Single changes in a minibinder designed against a bacterial BLUF domain-containing protein

Target sequence: MTSDESVGDLVHYIYASAATEEFTPEELDELLSVARWNNEELGVTGMLLYEKGSFFQILEGRPEVVGPLYEKISADKRHSKLIKLIFEPIEARSFANWSMGRAAVSTKQLSEIEGLNDFFQSGRCFTELDDGRAKKLLQSFKEGRWRAAIGE

Starting minibinder, 65 residues: MKLTKKEMKAIAKRLANATDEEIKEIAKEYGLEFSDNLIMIIKNYGSKAAYYLVKKAYELMEAQQ

Predicted complex (target, then binder):
Amino acid sequence: MTSDESVGDLVHYIYASAATEEFTPEELDELLSVARWNNEELGVTGMLLYEKGSFFQILEGRPEVVGPLYEKISADKRHSKLIKLIFEPIEARSFANWSMGRAAVSTKQLSEIEGLNDFFQSGRCFTELDDGRAKKLLQSFKEGRWRAAIGE
Amino acid sequence: MKLTKKEMKAIAKRLANATDEEIKEIAKEYGLEFSDNLIMIIKNYGSKAAYYLVKKAYELMEAQQ
């Protein structure tokens, strides 16, 4: 018997985290490779942003897959901070083209997003997002030039 | 040193099931060194991530001669 959420039974899990040390570009490439590989096996899609030691991550997939994946990540004490921002059913994947996409954007570029200007200009990192700002950031990357910045 | 796929999977499984300090010690046994961020990747993604990182580390060592 499938979940009562829908045929396809999709959710997205949106969270922010901070590592205890900044990732080098090489380490970030390793993370992306591992995440893509893992996500392909699990039928998970999504994307991430990384800026100065903090991540904003979106995972899309079945709740029986995405939930345990998040719980495993959340149990690791190497996160100096991990914040669950949004977990909810969705009708369709927004990032179906990517097992784990990345948009290489700077704080300056992020401050150009309407409604997030003062947040990023103040030097705040992704773990300081509230739900409303997280939704705005998500919506910005669903379409337009921000979506076009997502790559492999 | 050239490891088989089976040997690398065994190392990866040890790493994925180990504590943080044990991971550093195990890696050292095999001439590997993982940063805290790579250890976090192993802990978050399990033995498949460990396998990928072990394999990549040996490939880089071979390329450097």

The site on the target combines an acidic loop (E21 and E22, followed by F23), a helix running through E27, E30, V34 and W37 to E41, and a patch comprising K72, I73 and D76 to H79. The binder faces it mainly with its third and fourth helices. All structures and binding outcomes described here are computed, not measured. Each mutant carries one change and is compared with the running best, initially the starting design.

The first mutant is N37F. Binder N37, in helix 3, hydrogen-bonds to the backbone of target E21 and E22, lies against target F23, and both touches and hydrogen-bonds to target E27. When N37F is applied, contact with the target should weaken sharply. No reliable bound arrangement emerges, probably because a phenyl ring cannot supply the hydrogen bonds of the amide.

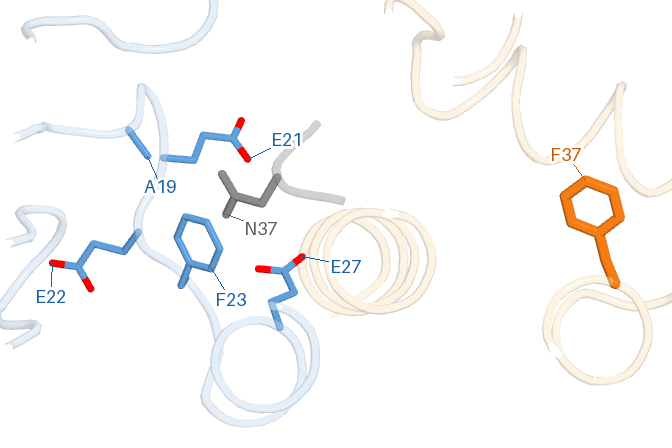
N37F laid onto the earlier design's pose, with the old side chain in gray, the new one in orange and target residues, including E21, E22, F23 and E27, in blue. In every panel, a dashed line is a polar contact in that particular model; some don't hold up in repeat predictions, and the text doesn't count them.

G46Q adds a side chain to a binder loop glycine that has no stable contact with the target. The binder bearing G46Q is predicted to stick less well than the running best. The glutamine only grazes target K72. Glycine allows backbone angles that other residues disfavor, so the turn between helices 3 and 4 may be strained for little return.

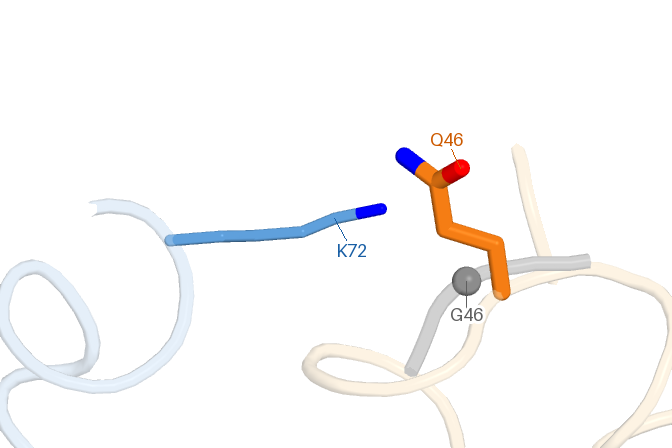
G46Q beside target K72.

M40D changes a methionine in binder helix 3 that rests against target F23 and R78. With M40D, the computed affinity falls. The aspartate hydrogen-bonds to target T20 but gives up that packing. Binder D20 also loses its salt bridge to target R78, and binder I41 and Y52 lose, respectively, packing and a hydrogen bond with target E30. A short, charged group seems a poor substitute for a long nonpolar one beside an aromatic ring.

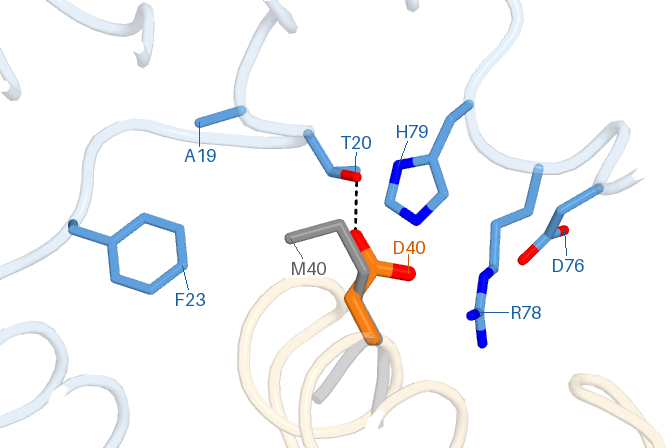
M40D with target residues including T20, F23 and R78.

K56R replaces the lysine in binder helix 4 that forms a salt bridge with target E30. When this change is applied, contact with the target should persist about unchanged. The arginine keeps the bridge, leans on target E30 and adds a hydrogen bond to target S33. The shared positive charge is probably what matters, and the lysine is retained.

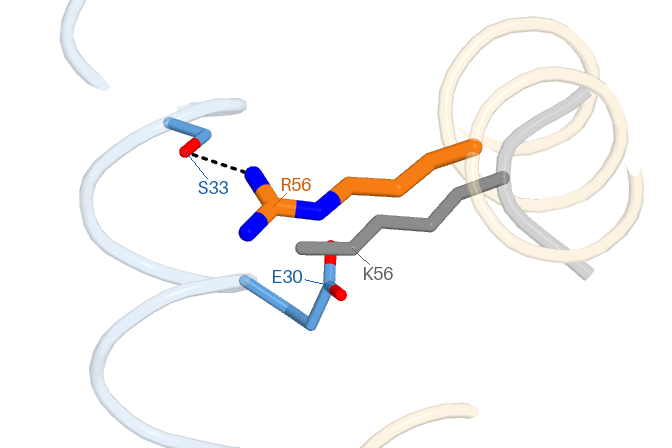
K56R with target E30 and S33.

N44V alters a residue of binder helix 3 that sits against target I73 and D76. The binder bearing N44V is expected to hold the target better than the running best. Valine keeps both contacts, and its backbone gains a hydrogen bond to target K72. A small nonpolar side chain plausibly suits the neighboring isoleucine better than an amide does. N44V is carried forward.

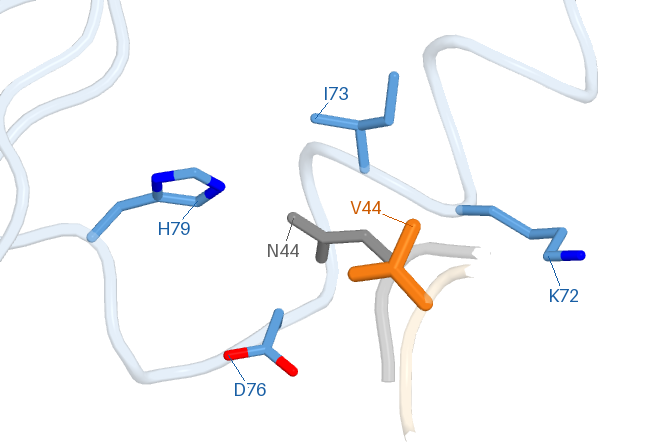
N44V with target K72, I73, D76 and H79.

K43Y concerns the preceding binder residue, a lysine that only brushes target D76 and R78. With K43Y, the predicted affinity drops. The tyrosine lies against target K72 and D76 and makes a backbone hydrogen bond to the former. However, binder V44 loses its own bond to target K72 and its packing on target D76, and binder Y52 loses its hydrogen bond to target E30. The ring appears to gain its contacts at its neighbor's expense.

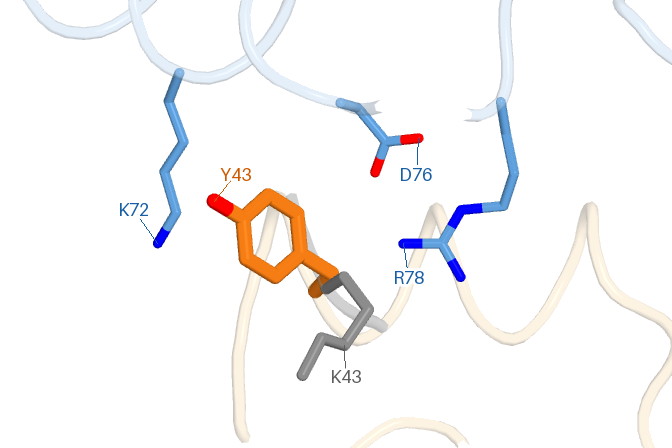
K43Y with target K72, D76 and R78.

K56M puts methionine in place of the binder lysine paired with target E30. When K56M is applied, the interaction should weaken. The methionine hardly reaches target E30, and binder Y52 no longer packs against that glutamate. Since arginine is tolerated here and a neutral chain of similar length to lysine does worse, the salt bridge is the likely contribution.

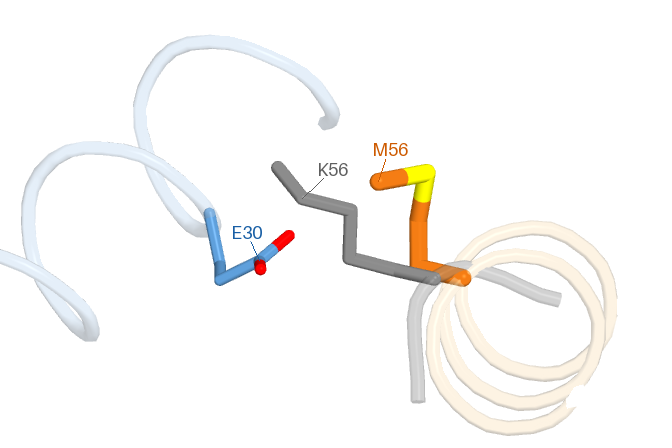
K56M beside target E30.

A49I enlarges an alanine in binder helix 4 that contacts target V34. The binder bearing A49I is predicted to stick far worse than the running best, and it cannot be placed on the target with confidence. The helices probably approach too closely here to admit a branched side chain, even a hydrophobic one.

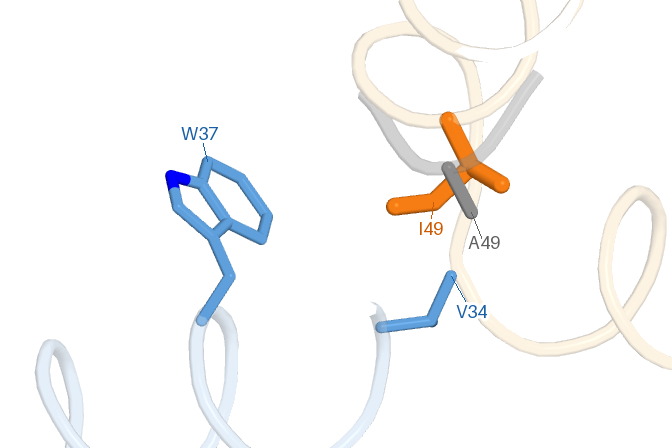
A49I with target V34 and W37.

L53V shortens a leucine in binder helix 4 that lies against target E30. With L53V, the modelled affinity declines. Valine still touches target E30 and adds a backbone hydrogen bond to it, but the glutamate loses its hydrogen bond with binder Y52 and its salt bridge with binder K56. Leucine may help position it for those partners.

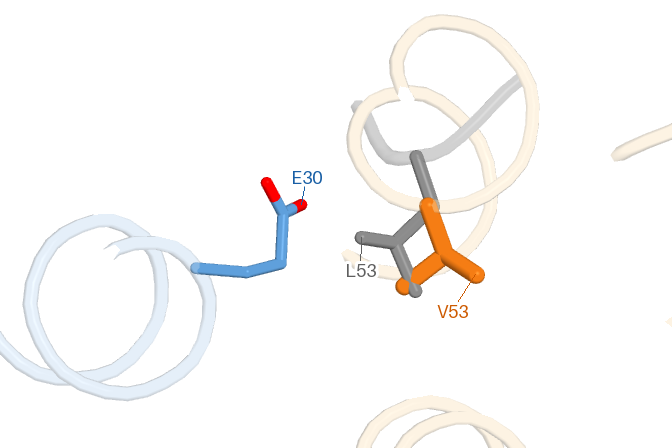
L53V beside target E30.

N37A removes the binder amide that bonds to target E27 and to the backbone of target E21 and E22. When N37A is applied, contact should weaken greatly, and no dependable complex is obtained. Alanine is too small to crowd the site, so the missing hydrogen bonds, rather than bulk alone, best explain both this result and that of N37F.

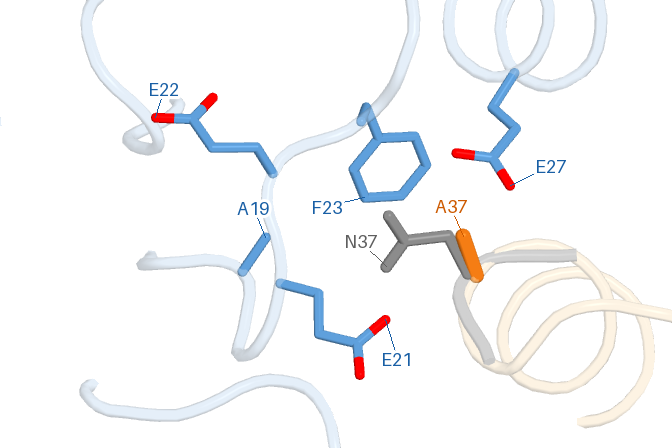
N37A with target A19, E21, E22, F23 and E27.

N37D keeps the shape of that binder asparagine, which is tucked against target F23 and E27, but makes it an acid. The binder bearing N37D is expected to adhere much less well than the running best, again without a credible bound structure. Aspartate lacks the amide's hydrogen-bond donor and brings negative charge among target glutamates, so matching size is apparently not enough.

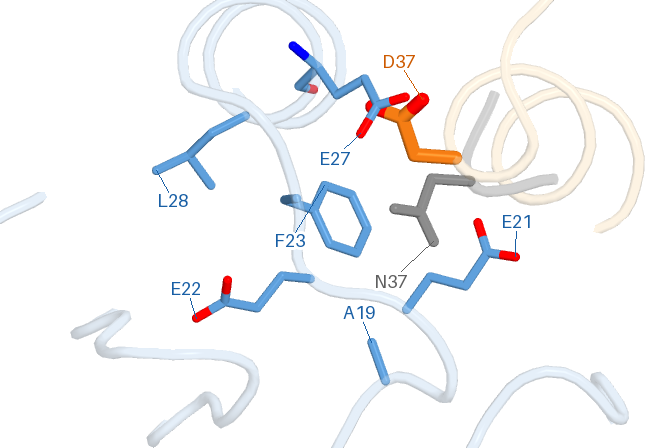
N37D laid onto the earlier design's pose, with target residues including E21, E22, F23 and E27.

K24Q neutralizes a lysine in binder helix 2 that makes no lasting contact with the target. With K24Q, the computed affinity rises. The glutamine has no lasting contact either, so the interface does not explain the gain. K24Q joins N44V in the running best.

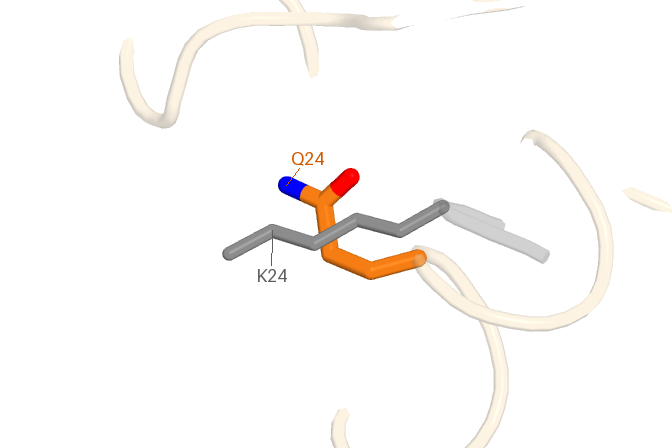
K24Q, with no target residue near enough to be drawn.

N37A is next made in this updated binder, where the asparagine still bonds to target E27 and the backbone of target E21 and E22. When it is applied, contact should weaken steeply. As before, no trustworthy complex forms, suggesting that K24Q does not relieve the dependence on the amide.

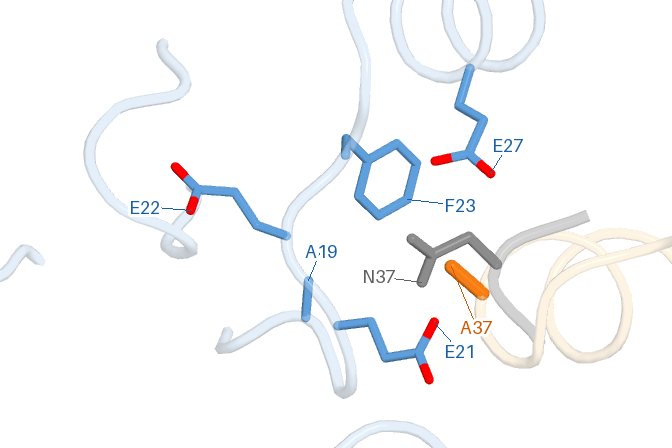
N37A in the binder carrying K24Q, with target A19, E21, E22, F23 and E27.

E33V changes a binder loop glutamate that has no persistent contact with the target. The binder bearing E33V is predicted to stick about as well as the running best. Valine likewise makes no steady contact, which probably accounts for the indifference, and the change is not kept.

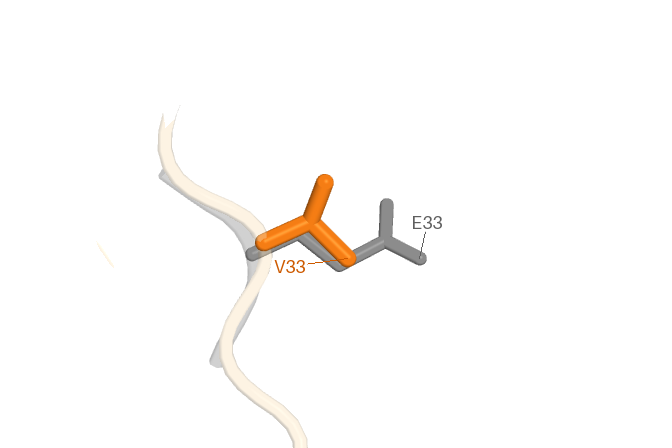
E33V, with no target residue within drawing distance.

I39D replaces an isoleucine in binder helix 3 that rests on target R78 in the running best. With I39D, the predicted affinity falls markedly. The aspartate forms a salt bridge and a backbone hydrogen bond with target R78, but binder D20 loses its bridge to that arginine. Binder I41 also comes off target E30, and binder V44 off target D76. The new ion pair seems merely to replace an existing one while disturbing the packing of helix 3.

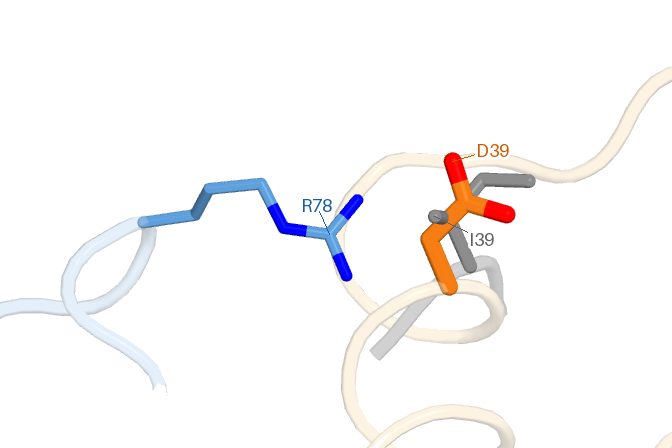
I39D beside target R78.

L38R changes a leucine in binder helix 3 that lies against target E27 and E30. When L38R is applied, contact with the target should strengthen. The arginine still packs on target E27 and forms salt bridges with both glutamates, although binder Y52 loses its hydrogen bond to target E30. A long, positive side chain probably complements this acidic pair better than leucine. L38R is carried forward.

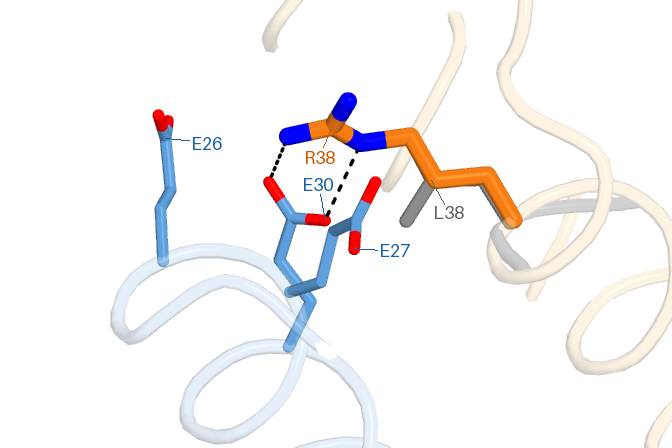
L38R with target E26, E27 and E30.

The best design overall combines K24Q, L38R and N44V. It is predicted to bind far better than the starting design, and its interface is modelled with confidence.

Final sequence: MKLTKKEMKAIAKRLANATDEEIQEIAKEYGLEFSDNRIMIIKVYGSKAAYYLVKKAYELMEAQQ

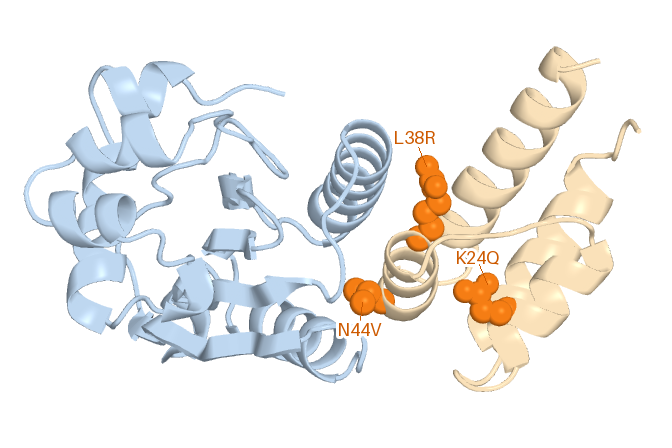
The whole final complex, with the target in pale blue, the binder in pale orange and the side chains that differ from the start as orange spheres.

For this target, the predictions favor asparagine at binder position 37, bonding to target E27 and the backbone of the acidic loop; phenylalanine, alanine and aspartate all fare far worse. They favor positive charge facing target E27 and E30, with arginine at binder position 38 and lysine or arginine at 56. They also favor well-fitted nonpolar binder residues: I39 and M40 by target R78 and F23, V44 by target I73, a small A49 against target V34, and L53 beside target E30. Binder I41, Y45 and Y52 surround target V34, while binder K48 pairs with target E41 and binder D20 with target K77 and R78, although these binder positions are untested. Glutamine is preferred to lysine at binder position 24, for no visible reason.

The predictions disfavor, in the binder, acids at positions 37, 39 and 40, added bulk at 43, 46 and 49, a shorter chain at 53 and loss of charge at 56. More generally, they disfavor new contacts that come at the cost of several existing ones.